# Nanobody mutations against a bacterial DUF7660 protein

The target was a bacterial DUF7660 domain-containing protein.

Target sequence: MDLNDTGAVKNREDLAAYVRALAEESATPPDYWENVDLPRYLEAMSSWIGSMDGWARNQGRELPEQPTWSLVADILRAACVYE

Starting nanobody, numbered sequentially along the chain: QVQLVESGGGLVQAGGSLRLSCTASGYDFKRMNLAWYRQAPGKERELVAAISKKRTITYADSVKGRFTISRDNTKNTVSLQMDSLKPEDTAVYYCNAKFFPGGSPYLQNFWGQGTQVTVSS

Predicted structure:
Amino acid sequence: MDLNDTGAVKNREDLAAYVRALAEESATPPDYWENVDLPRYLEAMSSWIGSMDGWARNQGRELPEQPTWSLVADILRAACVYE
Amino acid sequence: QVQLVESGGGLVQAGGSLRLSCTASGYDFKRMNLAWYRQAPGKERELVAAISKKRTITYADSVKGRFTISRDNTKNTVSLQMDSLKPEDTAVYYCNAKFFPGGSPYLQNFWGQGTQVTVSS
Repeated sequence: MDLNDTGAVKNREDLAAYVRALAEESATPPDYWENVDLPRYLEAMSSWIGSMDGWARNQGRELPEQPTWSLVADILRAACVYE
Repeated sequence: QVQLVESGGGLVQAGGSLRLSCTASGYDFKRMNLAWYRQAPGKERELVAAISKKRTITYADSVKGRFTISRDNTKNTVSLQMDSLKPEDTAVYYCNAKFFPGGSPYLQNFWGQGTQVTVSS
């Protein structure tokens, strides 16, 4: 699964596979990971969730009332790299 | 928009040296992860050297000890010093930039047009 193609995550089985791939990458994280321990990862995730309306607007998108499976993948990926 | 422009390719005798340079524009250079790839005719494009925004460096085994990657964040350039060149280093060399724009989970991946390096025996 391509960790940079969160749009390919369409159902819960895709999300489970996505998270498994993310866990494997986290064991030897590429240098572009900013948040390489659990406290930093969760802090970044919280901050990104709090500001994701700005990100959605820049993409010409509206945030759905309920998160899609691909939006959950977006959150998980952003937490790796968000400063 | 992001643009990558390579220079420094050419024809050189085996054992000689060349220095490739790539100038990046259109995004904050110090936030880019930069690399040189190469592609010989009929072969797949392969990583030669990479230097991250944190200055972590990786080399392909075939070029270790002969090639040196570096970056100048003041001039927005990434360079590849190629010493002890061999005919098997003959290829088109491509500059590559990867980065996550602020607030985006989507990796951006840009390529230059390539510069030919030919090493004659």

All structures and binding effects described here were computed, not measured.

## Design 1: Tyr106→Phe/Leu107→Phe

Here is what Tyr106→Phe/Leu107→Phe did to the nanobody: it kept predicted affinity about the same. The starting sequence had no reliable modelled pose. In the mutant's CDR3 loop, Phe106 lay against target Trp55 and Gln59, and Phe107 against target Asn4. These contacts brought no clear advantage, so the start remained the reference, the best design so far and the base for further mutations.

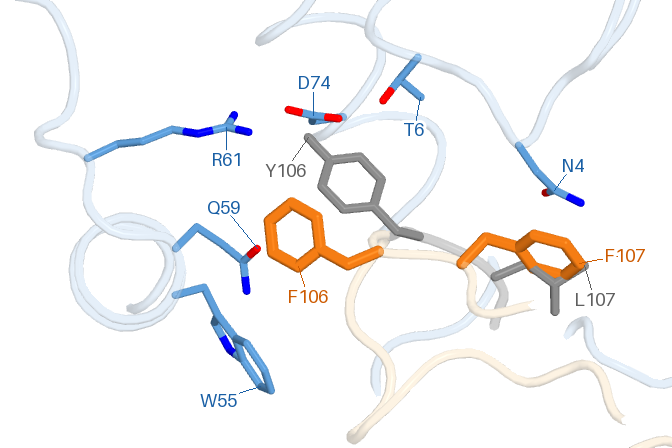
Tyr106→Phe/Leu107→Phe near target Asn4, Trp55 and Gln59, with old side chains gray, new ones orange and target residues blue. These views use one predicted model apiece and draw its polar contacts as dashes; a bond that most other predictions lack is treated as absent in the text.

## Design 2: Thr56→Leu/Ser104→Val

The predicted change in binding for Thr56→Leu/Ser104→Val was a decrease. Small hydroxyl-bearing side chains in CDR2 and CDR3 became hydrophobic ones. Neither the reference nor the mutant docked convincingly, so no contact could explain the loss, and the pair was dropped.

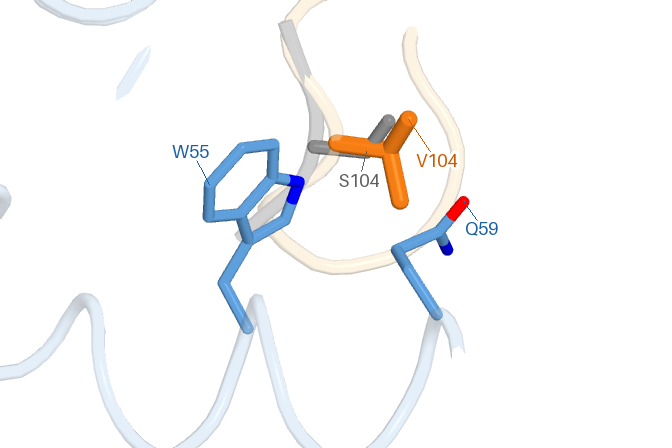
Ser104→Val with target Trp55 and Gln59.

## Design 3: Gly103→Lys/Leu107→Ala

The model suggested that Gly103→Lys/Leu107→Ala left affinity lower than before. CDR3 traded a flexible glycine for a long, positive side chain and lost most of a leucine's hydrophobic surface. With the pose still uncertain, the cause was unknown. The reference stood.

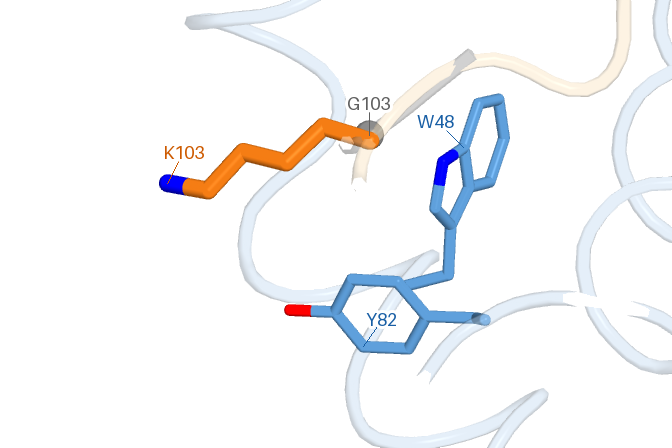
Gly103→Lys with target Trp48 and Tyr82.

## Design 4: Ser52→Tyr/Phe100→Ile

Introducing Ser52→Tyr/Phe100→Ile gave a decline in predicted binding. CDR2 gained a bulky aromatic ring while CDR3 lost one. No dependable complex emerged to show which change mattered, and neither was kept.

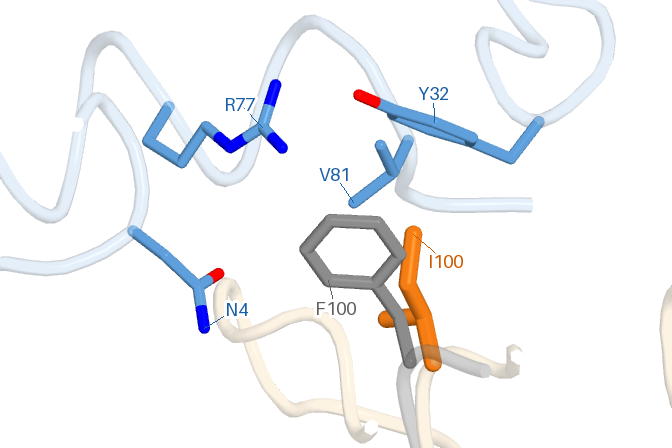
Phe100→Ile with target Tyr32, Arg77 and Val81.

## Design 5: Lys53→Ala/Lys54→Arg

When Lys53→Ala/Lys54→Arg was introduced into the reference, modelled binding weakened. CDR2 lost a positive charge at position 53 and retained one at 54. Less charge might be a handicap against this acidic target, but there was no trustworthy pose to support the idea. The pair was discarded.

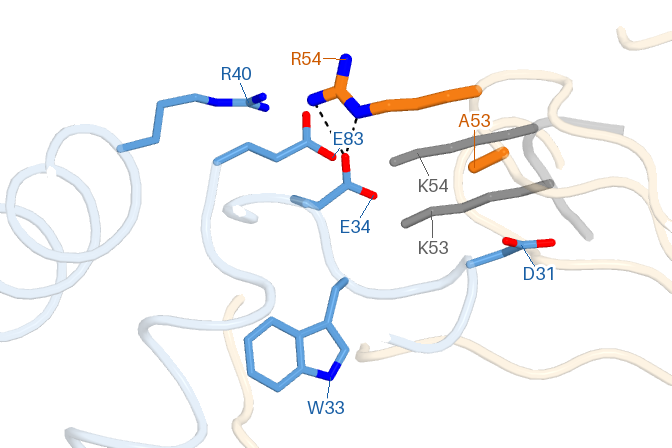
Lys53→Ala/Lys54→Arg with target Asp31, Trp33, Glu34 and Glu83.

## Design 6: Ser104→Val/Tyr106→Asn

Ser104→Val/Tyr106→Asn lowered the nanobody's predicted affinity. In CDR3, a branched hydrophobic residue replaced serine and a small amide replaced a large ring. The binder's placement stayed unresolved, leaving the result unexplained and the reference unchanged.

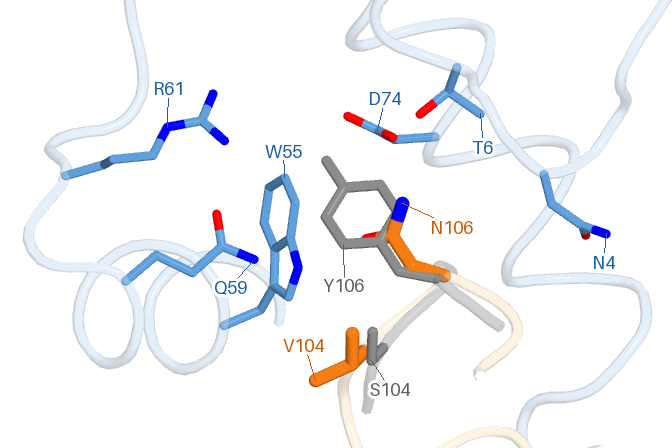
Ser104→Val/Tyr106→Asn with target Trp55, Gln59, Arg61 and Asp74.

## Design 7: Thr56→Arg/Leu107→Thr

For Thr56→Arg/Leu107→Thr, the computed effect on binding was a decrease. The pair added positive charge to CDR2 and made CDR3 more polar. It yielded no credible contacts to interpret and was set aside.

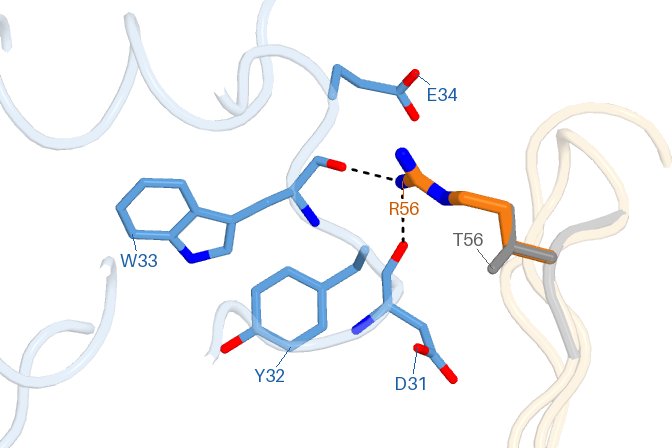
Thr56→Arg with target Asp31, Tyr32, Trp33 and Glu34, the old binder laid onto the new pose.

## Design 8: Gly103→Ala

The model suggested that Gly103→Ala left affinity roughly where it was. Alanine adds only a methyl group and narrows the backbone's freedom. CDR3 appeared to tolerate this, although the pose remained undefined, and the reference kept its glycine.

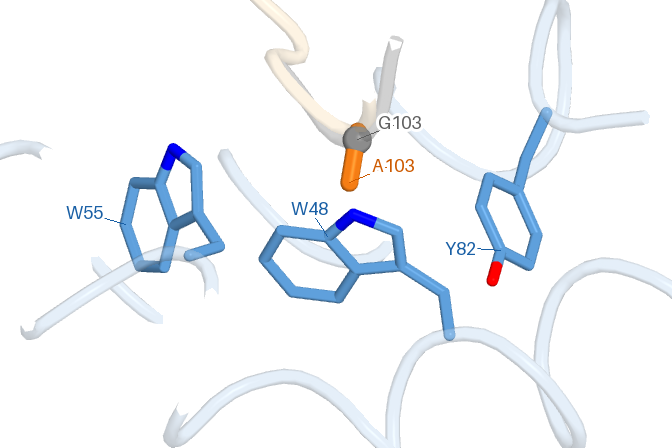
Gly103→Ala with target Trp48, Trp55 and Tyr82.

## Design 9: Lys54→Arg/Lys98→Tyr

Introducing Lys54→Arg/Lys98→Tyr produced an improvement in predicted binding. Where the reference had no settled pose, the mutant engaged a target loop. Arg54 in CDR2 hydrogen-bonded to the backbone of target Trp33. Tyr98 in CDR3 hydrogen-bonded to target Asp31 and rested against both that residue and Tyr32.

Arginine's guanidinium group is well suited to backbone carbonyls, and tyrosine offers a ring as well as a hydroxyl. Either could have helped, and Arg54 had already appeared in design 5 with a different partner and a poorer result. The pair went forward as the new reference.

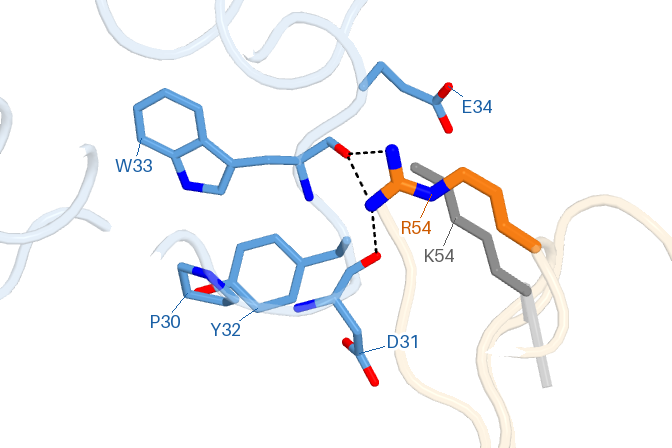
Lys54→Arg with target Asp31, Tyr32, Trp33 and Glu34.

## Design 10: Ser52→Gly/Gly102→Arg

With Ser52→Gly/Gly102→Arg in the reference, modelled binding improved. In CDR2, Ser52 had pressed against target Asp31, whereas Gly52 only grazed it. Position 102 in CDR3 made no lasting contact before or after.

The larger shifts were elsewhere. Binder Lys53 now lay against target Asp31 and hydrogen-bonded to it through its own backbone, while binder Tyr98 lost its hold on that residue. Binder Arg31 took over from Lys53 in a salt bridge with target Glu83. Removing the serine side chain may have let CDR2 settle around the aspartate, though the mutations were not tested apart. Both were carried forward.

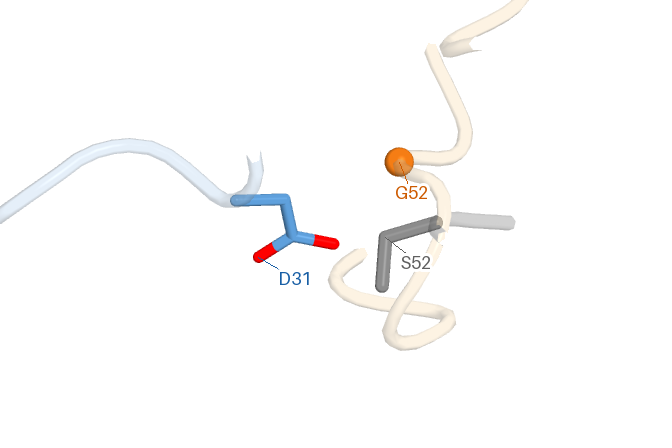
Ser52→Gly with target Asp31.

## Design 11: Tyr106→Leu

Tyr106→Leu lowered predicted affinity. In CDR3, Tyr106 had packed against target Trp55 and Asp74 and hydrogen-bonded to target Arg61 and Asp74. Leucine kept only the Trp55 contact. In this pose, the site seemed to reward a ring that carried a hydroxyl out to the charged residues beside the tryptophan. Phenylalanine had been tolerated in design 1, but alongside another mutation and against a reference with no defined pose. Tyr106 stayed.

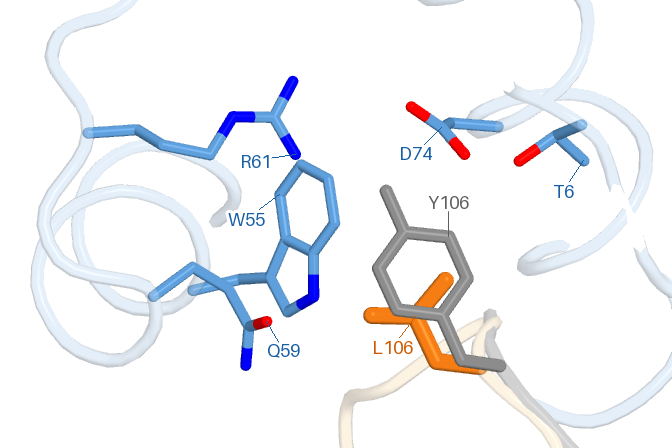
Tyr106→Leu with target Trp55, Arg61 and Asp74.

## Design 12: Asn33→Asp

The predicted change in binding for Asn33→Asp was an increase. In CDR1, Asn33 had only brushed target Asp31 and Tyr32. The new aspartate put a negative charge close to target Asp31, which would ordinarily be repulsive, so the contacts did not explain the gain. This design became the reference.

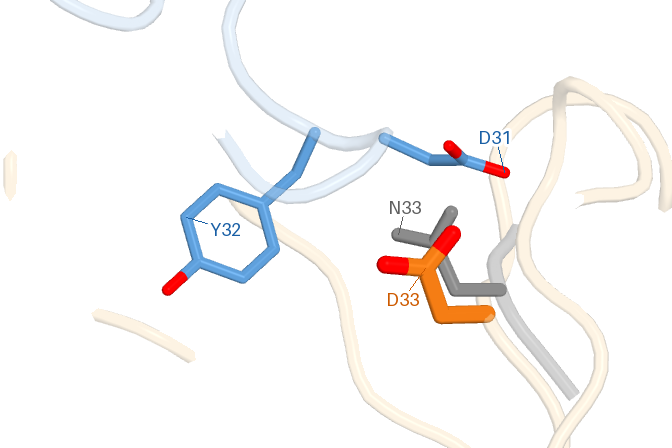
Asn33→Asp with target Asp31 and Tyr32.

## Design 13: Met32→Ile/Lys53→Arg

The model suggested that Met32→Ile/Lys53→Arg left affinity higher than before. Neither methionine nor isoleucine at CDR1 position 32 touched the target consistently. In CDR2, Arg53 did what Lys53 had done: it hydrogen-bonded through its backbone to target Asp31, packed against target Asp31 and Tyr32, and formed a salt bridge with target Glu34.

Arginine might pair better with the carboxylate, or isoleucine might steady CDR1, but the unchanged contacts could not settle the matter. Both mutations joined the reference.

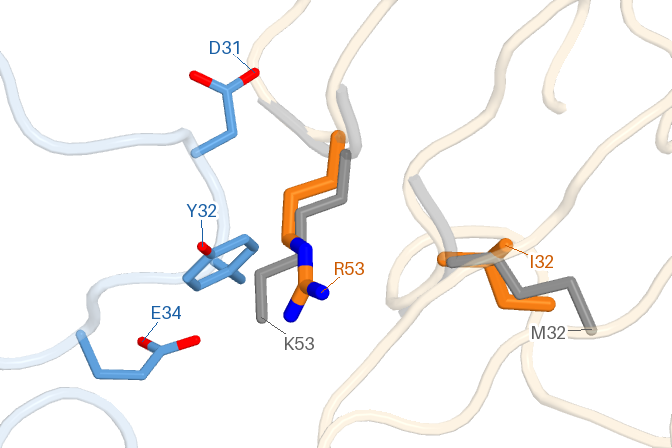
Met32→Ile/Lys53→Arg with target Asp31, Tyr32 and Glu34.

## Design 14: Asp33→Phe/Gly103→Trp

Introducing Asp33→Phe/Gly103→Trp led to a steep decline in predicted binding. Locally, each ring looked useful. Phe33 removed the like-charge pairing and lay against target Asp31 and Tyr32. Trp103 preserved the glycine's backbone hydrogen bond to target Trp48 and added contact with target Tyr82.

However, binder Arg53 lost its backbone hydrogen bond to target Asp31 and its packing on Asp31 and Tyr32. The added bulk may have displaced CDR2, costing more than the new contacts supplied. The pair was rejected.

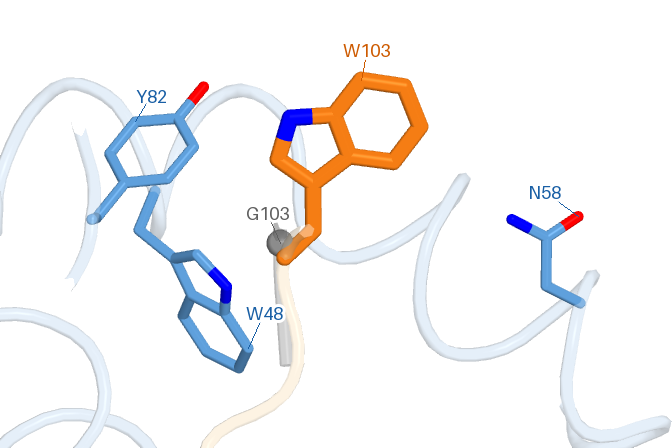
Gly103→Trp with target Trp48 and Tyr82.

## Design 15: Phe100→Tyr/Tyr106→Phe

When Phe100→Tyr/Tyr106→Phe was introduced, modelled binding weakened sharply. In effect, a hydroxyl moved between CDR3 rings. Tyr100 gained a hydrogen bond to target Asn4 and still met Tyr32 and Val81, but lost the phenylalanine's contact with Arg77. Phe106 lay against target Trp48 and Trp55, without the tyrosine's hydrogen bonds to Arg61 and Asp74.

Binder Gly103 also lost its bond to target Trp48, and binder Pro105 left target Trp55 and Asp74. New contacts from binder Arg53, Tyr98 and Arg102 evidently did not compensate. CDR3 seemed to have slipped from its seat on the helices, and the reference was retained.

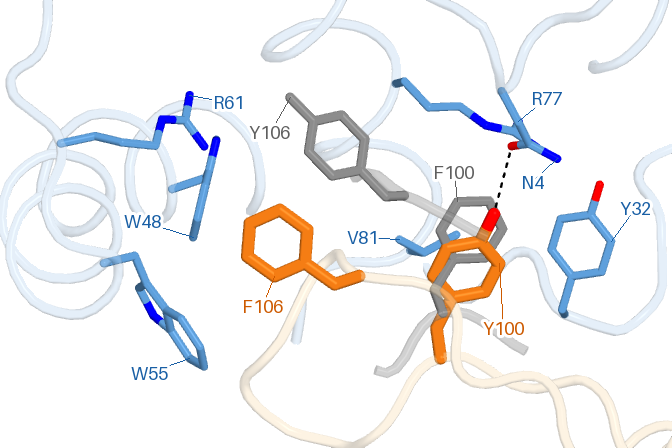
Phe100→Tyr/Tyr106→Phe with target Asn4, Tyr32, Trp55, Arg61 and Arg77.

## Design 16: Gly52→Glu/Phe100→Leu

Gly52→Glu/Phe100→Leu greatly lowered predicted affinity. In the reference, Gly52 skirted target Asp31 and Phe100 packed against target Tyr32, Arg77 and Val81. The mutant had no reliable pose at all. Glutamate could have crowded and repelled the aspartate, while leucine lacked the flat aromatic face that suits tyrosine and arginine neighbours. Either might have been responsible, and neither was kept.

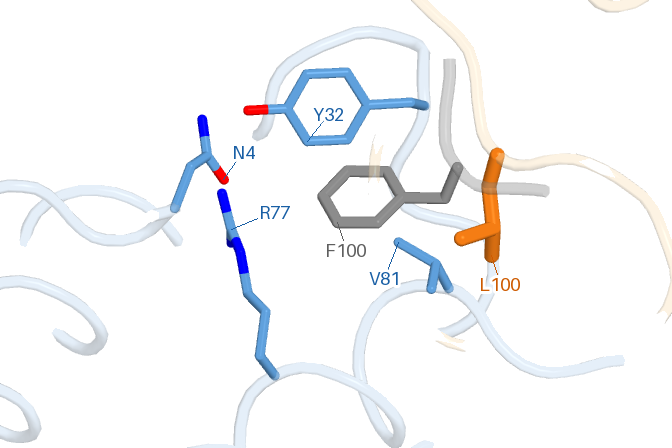
Phe100→Leu with target Tyr32, Arg77 and Val81, the variant laid onto the earlier design's pose.

## Design 17: Tyr98→Leu/Ser104→Val

For Tyr98→Leu/Ser104→Val, the computed effect on binding was a large decrease. In CDR3, Tyr98 had rested on target Tyr32, but leucine made no stable contact. Ser104 had lightly touched target Trp55 and Val81, and valine grazed only Trp55. Binder Leu107 picked up contact with target Tyr32, and binder Arg53 gained a hydrogen bond to the backbone of target Asp31.

The lost ring contact was a plausible cause, but Val104 had also been present in designs 2 and 6, which both fared poorly. The reference stood.

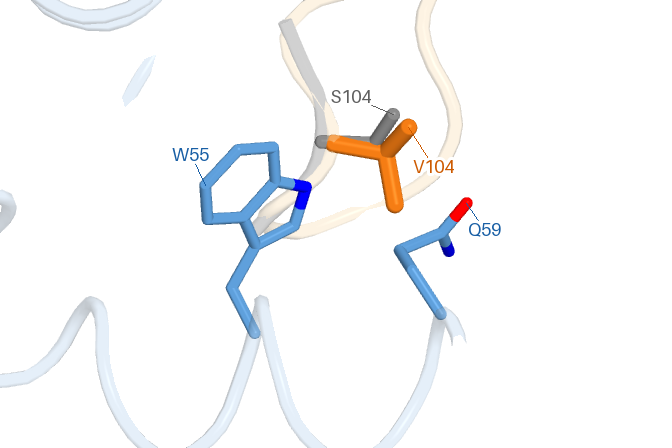
Ser104→Val with target Trp55 and Gln59.

## Design 18: Leu107→Ile

The model suggested that Leu107→Ile left affinity essentially where it was. Both isomers packed against target Asn4, so this CDR3 contact appeared insensitive to where the side chain branched. Leucine was retained.

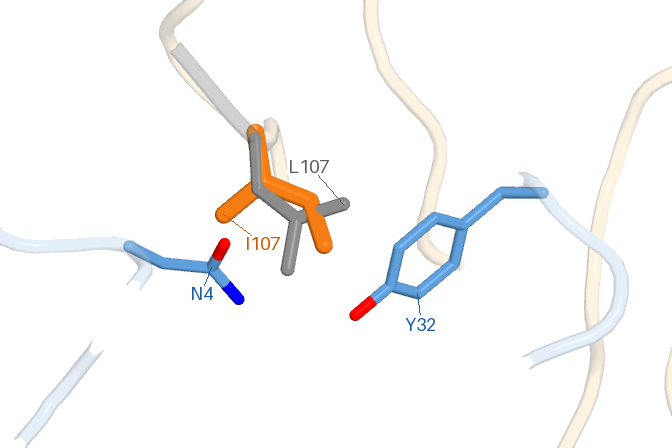
Leu107→Ile with target Asn4 and Tyr32.

## Design 19: Arg53→Tyr/Arg54→Ile

Introducing Arg53→Tyr/Arg54→Ile brought a severe decline in predicted binding. Arg53 had held target Asp31, Tyr32 and Glu34. Arg54 had packed against target Asp31, bonded to it through its own backbone, and hydrogen-bonded to the backbone of target Asp31 and Trp33. With both replaced, the model could no longer place the nanobody convincingly. Losing positive charge and hydrogen-bond donors probably undid CDR2's grip on this acidic loop. The pair was discarded.

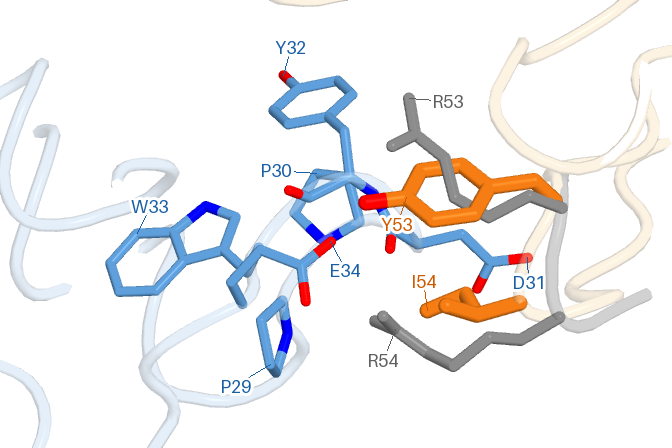
Arg53→Tyr/Arg54→Ile with target Asp31, Tyr32, Trp33 and Glu34, the variant laid onto the earlier design's pose.

## The best design

Design 13 was the best overall, carrying Met32→Ile/Asn33→Asp/Ser52→Gly/Lys53→Arg/Lys54→Arg/Lys98→Tyr/Gly102→Arg. It was predicted to bind far better than the start, with a confidently modelled interface.

Final sequence: QVQLVESGGGLVQAGGSLRLSCTASGYDFKRIDLAWYRQAPGKERELVAAIGRRRTITYADSVKGRFTISRDNTKNTVSLQMDSLKPEDTAVYYCNAYFFPRGSPYLQNFWGQGTQVTVSS

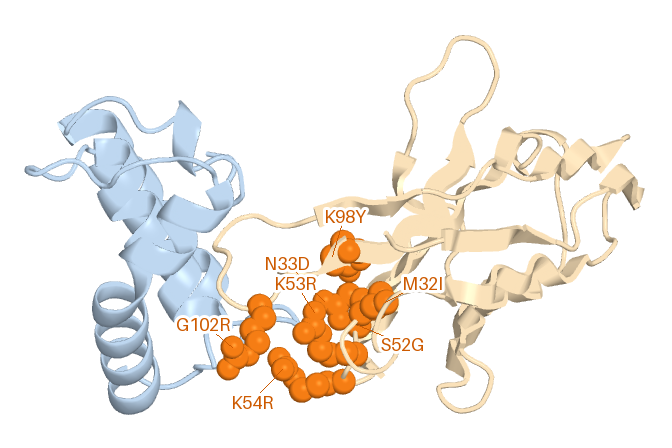
The whole final complex, with the target pale blue, the binder pale orange and the side chains that differ from the start as orange spheres.

## What this target wants from a binder

At the target's acidic loop, Asp31 to Glu34, the predictions favored positive side chains and hydrogen-bond donors. Binder Arg53 paired with target Glu34, and Arg54 reached the loop's backbone. The backbone of binder residues 53 to 56, together with the Thr56 side chain, held target Asp31. Nearby, the preferred binder residues were glycine at 52 and, for no evident reason, aspartate at 33.

In CDR3, the predictions favored well-placed rings. Binder Tyr98 and Phe100 met target Tyr32, with Phe100 extending to Arg77 and Val81. Binder Pro105, never mutated, nestled among target Trp48, Trp55, Asp74, Arg77 and Ala78, while the backbone of Gly103 bonded to target Trp48. Position 106 did best as tyrosine, packing on target Trp55 and bonding to Arg61 and Asp74. Leucine and isoleucine served equally at 107.

The predictions disfavored leucine at binder position 106. They also disfavored designs that removed the CDR2 arginines, replaced Tyr98 or Phe100, put valine at 104, or added bulk at 33, 52 or 103, although these were all paired changes and individual blame remained uncertain. New contacts did not pay when they came at the expense of CDR2's hold on the acidic loop or CDR3's fit against the helices.